# Substitutions in a minibinder against a mosquito SUMO-like domain

Target, the Rad60/SUMO-like domain-containing protein of Anopheles atroparvus (possibly one domain of it): MVAIVCSDFPRKIVKVRNQDGFVVCFRTNPNRRFRRLMRVYCDRVGISRNSVHFRFAGKRIYRMDTMASTGMENGATIEVYKQYVFYQ

Starting minibinder, 63 residues: QDPSLSDLSESSPAFKELFAVAREYQPDLSAKEFKAGGGYYPLKDKNGNPVMIVYDPDAEEDQ

Predicted structure:
Amino acid sequence: MVAIVCSDFPRKIVKVRNQDGFVVCFRTNPNRRFRRLMRVYCDRVGISRNSVHFRFAGKRIYRMDTMASTGMENGATIEVYKQYVFYQ
Amino acid sequence: QDPSLSDLSESSPAFKELFAVAREYQPDLSAKEFKAGGGYYPLKDKNGNPVMIVYDPDAEEDQ
Repeated sequence: MVAIVCSDFPRKIVKVRNQDGFVVCFRTNPNRRFRRLMRVYCDRVGISRNSVHFRFAGKRIYRMDTMASTGMENGATIEVYKQYVFYQ
Repeated sequence: QDPSLSDLSESSPAFKELFAVAREYQPDLSAKEFKAGGGYYPLKDKNGNPVMIVYDPDAEEDQ
């Protein structure tokens, strides 16, 4: 492996797994913010973005994070957890 | 439905990389079968858990 800066990687695979074991795989730019990935995930799964939060390696990640900023490598798994929400 | 995957050239880097991921779950999957599934292809892992492959053609960087 040659010396690598994170911005030099082409596209990477990130996997998103919910509590039931359902996995959705994405191909993304490692410098792209997760905002769109989270939006697409929720739309495809049919859930509200407010009903879940996302974690990597036990730490919550947010829509402005990237694979690069969080240290995710190719094939990394994001875990989806139910958000506690008060209904009116 | 994801018709974008169905229209993607099998020679494209996006197709090859997504197909490689799909083959990790289902090693006997053909490119024709994967493309015909259009992103809805009901892949399963070895424990029977469902897997979905998503191609998002809007590649512009998010702010």

The site centres on the target strand from Gly21 to Arg27. The binder's second strand pairs with it through backbone hydrogen bonds to target Val23 and Cys25. The binder's first helix lies against target Ile13, Lys15, Cys25 and Arg27, while aspartates in its loops meet Arg36 and Arg44 on a target helix. All structures and outcomes here are computed rather than measured, and real binding may differ.

(1) Following D58W and E60R in the binder's C-terminal loop, the target is predicted to be bound far worse than by the running best, here the starting design. Binder Asp58 forms a salt bridge with target Arg36, which tryptophan cannot do, and position 60 turns positive beside target Arg32. Both substitutions plausibly spoil the match with a basic surface, although the variant has no reliable pose to examine.

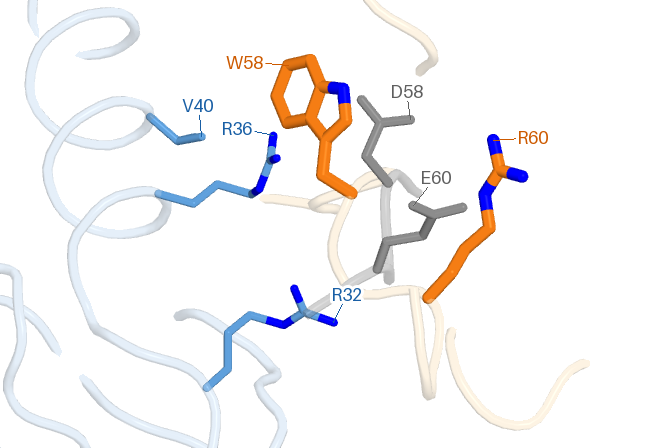
D58W and E60R near target Arg32, Arg36 and Val40, with old side chains gray, new ones orange and target residues blue. In every panel, a dashed line is a polar contact in that particular model; a bond that most other predictions lack is treated as absent in the text.

(2) D2E, E17D, L18E and E61V in the binder are expected to give a far poorer binder than the running best. Beforehand, binder Asp2 pairs with target Arg44, Glu17 and Leu18 of the first helix rest against target Arg27, and binder Glu61 grazes target Arg32. No dependable complex emerges. Replacing nonpolar Leu18 with a charge is a possible cause, but it is not tested alone.

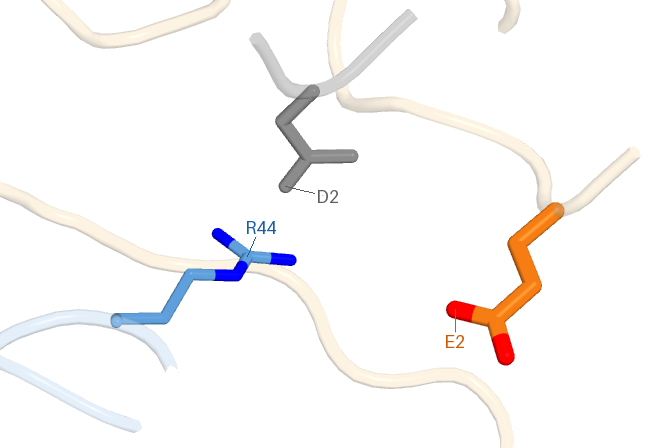
D2E beside target Arg44, with the variant laid onto the earlier design's pose.

(3) In the V54D variant, predicted recognition of the target is far poorer than in the running best. Binder Val54, on the pairing strand, fits against target Val24 and Phe26 and bonds to the backbone of target Cys25. Losing that nonpolar contact may be costly in this particular sequence, but the variant's placement is too uncertain to tell.

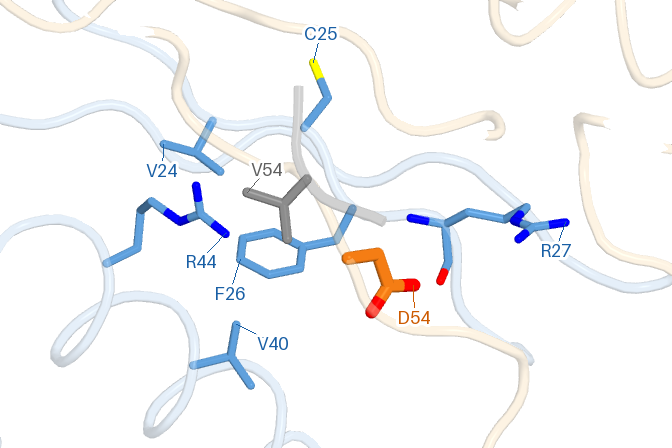
V54D among target Val24, Cys25, Phe26 and Arg44.

(4) Against the target, the D2E, P50T, V54T and A59P form is computed to perform far worse than the running best. The substitutions affect binder Asp2's salt bridge, the strand residues lying on target Phe22, Val24 and Phe26, and binder Ala59, whose backbone bonds to target Arg32. Without a credible pose, the contacts cannot identify the cause.

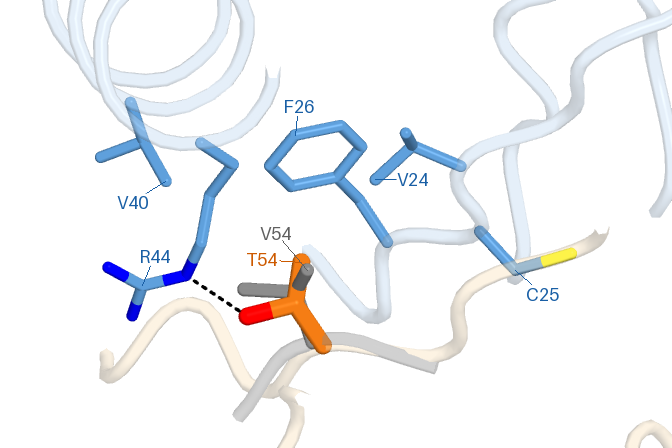
V54T near target Val24, Cys25 and Phe26.

(5) Following E17D, the target is expected to be bound better than by the running best, and the substitution is carried forward. Like the glutamate, Asp17 in the binder's first helix lies against target Arg27 and forms a salt bridge with it. The shorter side chain may hold that pairing with less loss of freedom. The contacts themselves show no gain, and binder Asp58 stops packing against target Arg36.

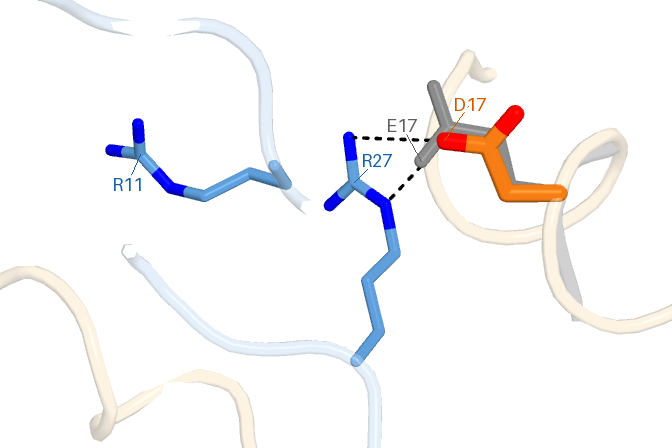
E17D with target Arg11 and Arg27.

(6) D2E, P42R, P50T and V54D together give a predicted improvement on the running best, and all are kept. Binder positions 2 and 42 have no stable target contact before or after. Binder Thr50 preserves proline's contact with target Phe22 and backbone bond to target Val23. Binder Asp54 gives up target Val24, retains Cys25 and Phe26, and forms a salt bridge with target Arg44, which valine only leans on. Elsewhere, binder Val51 gains contact with target Val23, and binder Tyr40 loses a hydrogen bond to target Arg44. The new ion pair may help, but V54D alone fares badly in design 3, so its effect seems to depend on the surrounding sequence.

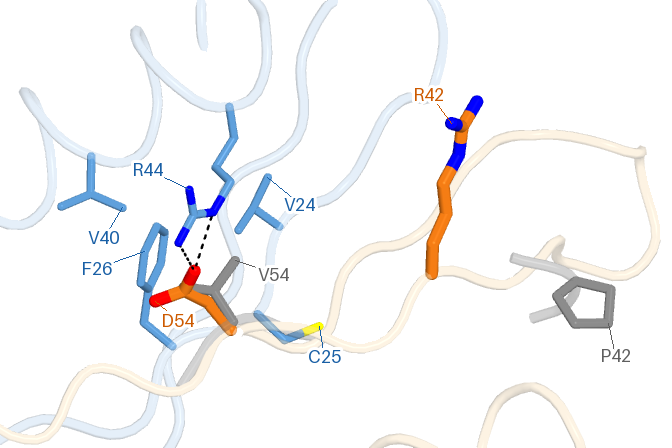
V54D and P42R, shown with target Val24, Phe26 and Arg44.

(7) In the L18A variant, modelled recognition is far poorer than in the running best. Binder Leu18 extends from the first helix onto target Arg27, and with alanine no convincing pose remains. Arginine has a nonpolar stem as well as a charged tip, and a methyl group is probably too small to cover it.

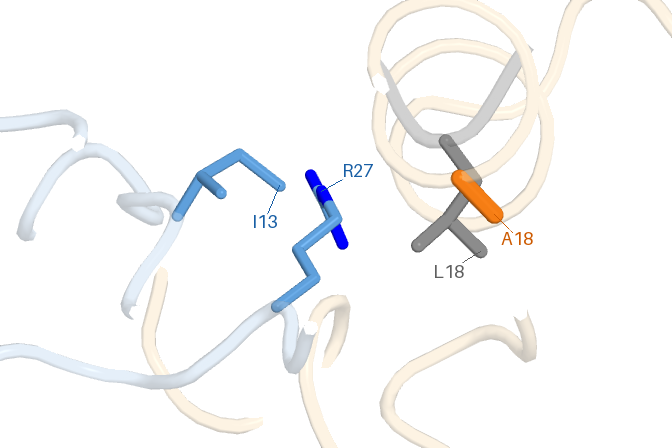
L18A near target Ile13 and Arg27, with the variant laid onto the earlier design's pose.

(8) The A14L and D58W form is predicted to perform far worse against the target than the running best. Binder Ala14 sits against target Arg27, where leucine may be too bulky, and tryptophan again removes the charge that pairs with target Arg36. The complex cannot be placed reliably, and either substitution could be responsible.

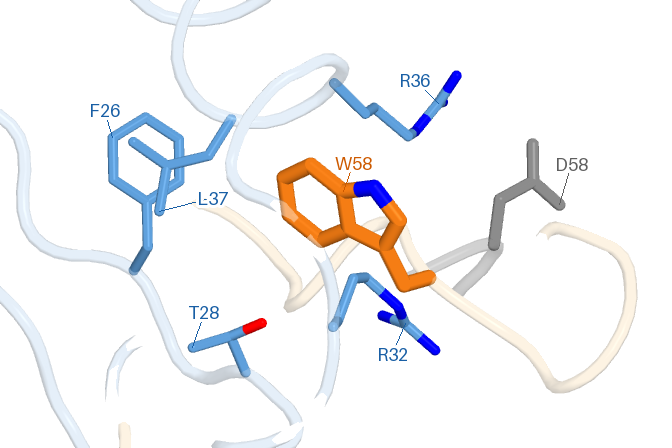
D58W near target Phe26, Arg32 and Arg36, with the variant laid onto the earlier design's pose.

(9) Following A36K and E60D, computed binding is better than for the running best, and both are carried forward. Position 36, in the binder's second helix, has no lasting target contact as either residue. Binder Asp60 keeps glutamate's salt bridge to target Arg27 but loses its backbone hydrogen bond to target Arg11, while binder Asp56 gains a salt bridge with target Arg32. That pairing may contribute, though this comparison does not separate the substitutions.

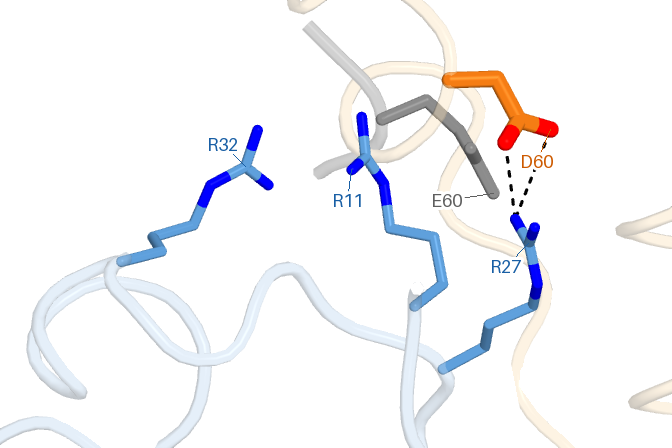
E60D among target Arg11, Arg27 and Arg32.

(10) E10I in the binder is expected to be about on par with the running best, and is not kept. Neither side chain at this loop position engages the target steadily. Binder Asp56 loses its bridge to target Arg32, which suggests that this pairing matters little.

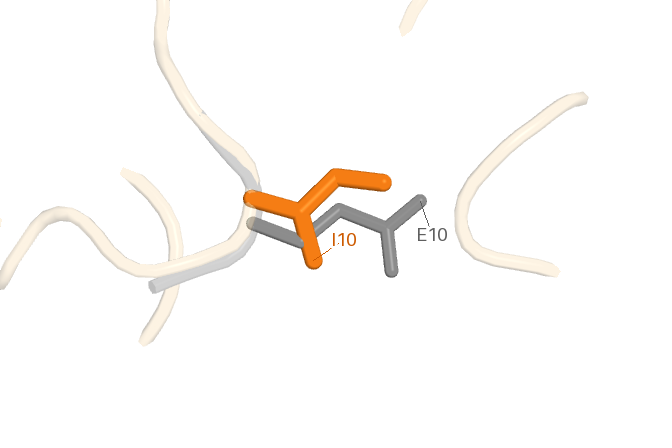
E10I, with no target residue close enough to be drawn.

(11) In the D54P, D56F, D62K and Q63N variant, predicted recognition is far poorer than in the running best. Binder Pro54 touches target Val24 and Phe26 but, having neither an amide hydrogen nor a charge, loses the backbone bond to target Cys25 and the bridge to Arg44. Binder Phe56 trades salt bridges with target Arg32 and Arg36 for packing against target Phe26, Thr28, Arg36, Leu37 and Val40. The new terminal residues make no stable contact. Although binder Asp58 gains bridges to target Arg11 and Arg32, the lost strand pairing and ion pairs appear to outweigh the gains.

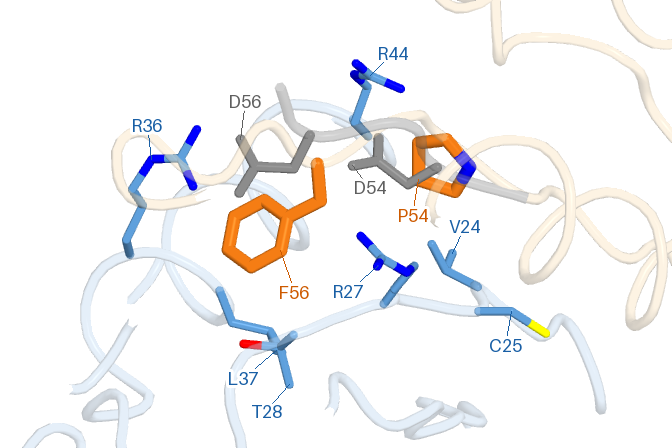
D54P and D56F with target Val24, Cys25, Arg36 and Arg44.

(12) Against the target, the L18M, I53T, A59M and D62L form is modelled as performing worse than the running best. Binder Met18 still covers target Arg27. In the loop, Met59 exchanges a backbone bond to target Arg11 for broad contact that includes target Phe26, Thr28 and Leu37, and binder Leu62 reaches target Asn31. However, binder Thr53 only skims target Cys25, where isoleucine packs, and binder Tyr25 loses its contact with that cysteine. Gains in the loop may not repay looser packing at the centre.

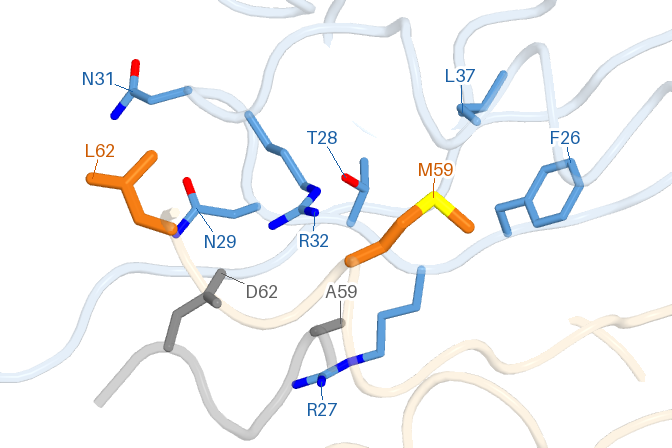
A59M and D62L near target Phe26, Thr28, Asn31 and Arg32.

(13) Following D60E, the target is predicted to be bound about as well as by the running best, which keeps Asp60. The restored glutamate merely brushes target Arg11 and Arg27, so aspartate's salt bridge to the latter seems dispensable. This reversal also hints that A36K matters in design 9, for reasons its contacts do not reveal.

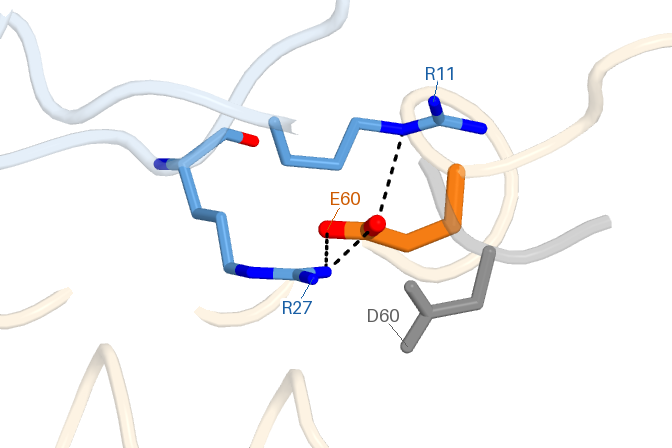
D60E beside target Arg11 and Arg27.

(14) N49P is expected to make a far poorer binder than the running best. Asn49, on the binder's pairing strand, lies against target Gly21, whereas proline makes only glancing contact with target Gly21 and Val23. The pose shifts, and binder Tyr25 comes away from target Cys25. Proline's constrained backbone probably distorts this end of the strand.

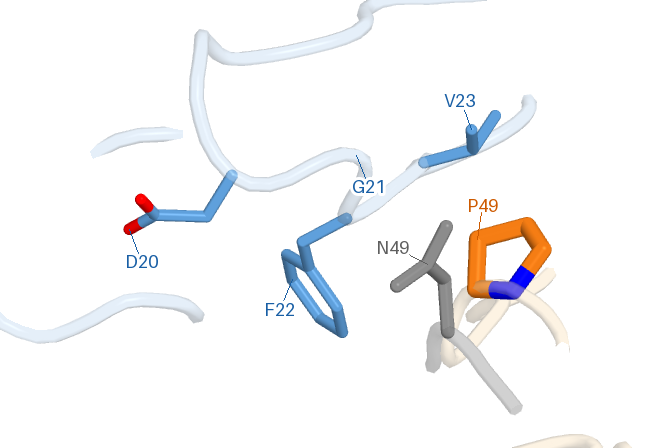
N49P alongside target Asp20, Gly21, Phe22 and Val23.

(15) In the A59P variant, computed recognition is improved over the running best, and the proline is kept. Binder Ala59 makes a backbone hydrogen bond to target Arg11, while proline scarcely reaches target Arg32. Its neighbours gain salt bridges, binder Asp58 with target Arg11 and binder Glu61 with target Arg27. A stiffer loop may present these acidic side chains more favorably.

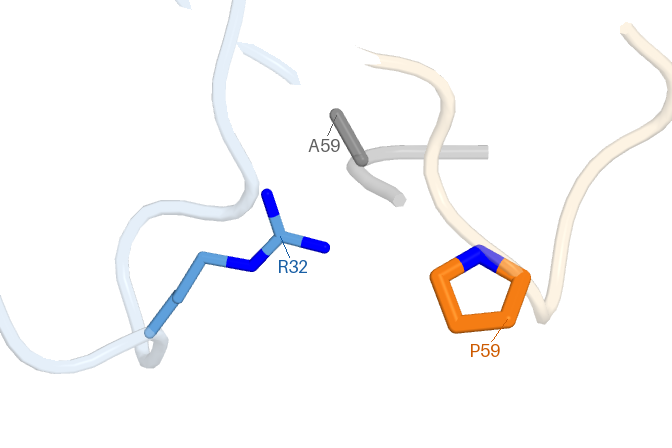
A59P near target Arg32, with the old binder laid onto the new pose.

(16) The Y25F form is predicted to perform about on a par with the running best, and is not adopted. Tyr25 in the binder's first helix hydrogen-bonds to target Lys15. Phenylalanine, lacking the hydroxyl, rests on target Cys25 instead. Either the hydrogen bond is worth little or the ring's packing makes up for it.

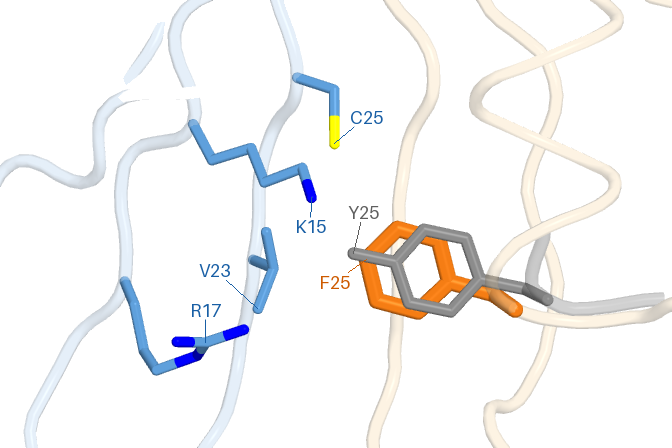
Y25F with target Lys15, Arg17, Val23 and Cys25.

(17) Following A14L, M52I, D54H and D56Q, the target is expected to be bound far worse than by the running best. Binder Met52 spans target Phe22, Val24 and Arg44, a reach that branched isoleucine may lack. The aspartates pairing with target Arg44 and Arg36 are gone, and leucine again adds bulk beside target Arg27. No trustworthy pose is available to distinguish these effects.

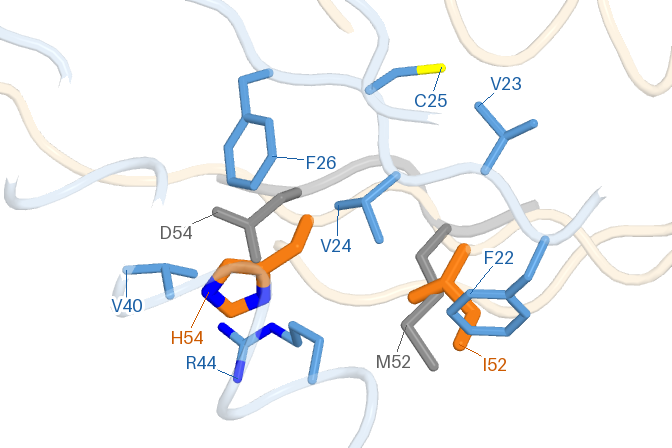
D54H and M52I near target Phe22, Val24, Phe26 and Arg44, with the variant laid onto the earlier design's pose.

The best overall is design 15, which carries D2E, E17D, A36K, P42R, P50T, V54D, A59P and E60D. It is predicted to bind far better than the starting design, and its interface is modelled with confidence.

Final sequence: QEPSLSDLSESSPAFKDLFAVAREYQPDLSAKEFKKGGGYYRLKDKNGNTVMIDYDPDPDEDQ

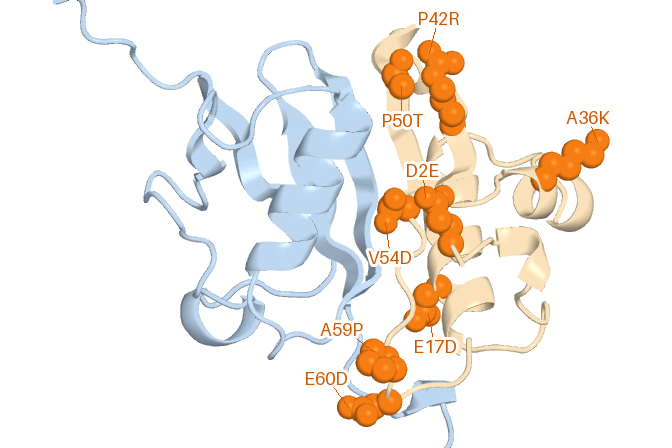
The whole final complex, with the target pale blue, the binder pale orange and side chains that differ from the start as orange spheres.

The predictions favor a binder whose strand, at positions 49 to 54, pairs with the backbone of target Val23 and Cys25 and offers nonpolar side chains at 52 and 53. Binder position 54 can hold valine or, in a suitable background, an aspartate facing target Arg44. On the first helix, they favor surrounding target Arg27 with a short acid at 17, a large nonpolar residue at 18 and probably a small one at 14, while either tyrosine or phenylalanine serves at 25. In the C-terminal loop, they favor proline at 59 among acids at 56, 58 and 61, which face target Arg36, Arg11 and Arg27 respectively.

They argue against trimming binder Leu18 to alanine or placing proline at 49. On the less direct evidence of combined substitutions, they also discourage proline at 54, bulk at 14, and exchanging the acids at 56 or 58 for aromatic rings.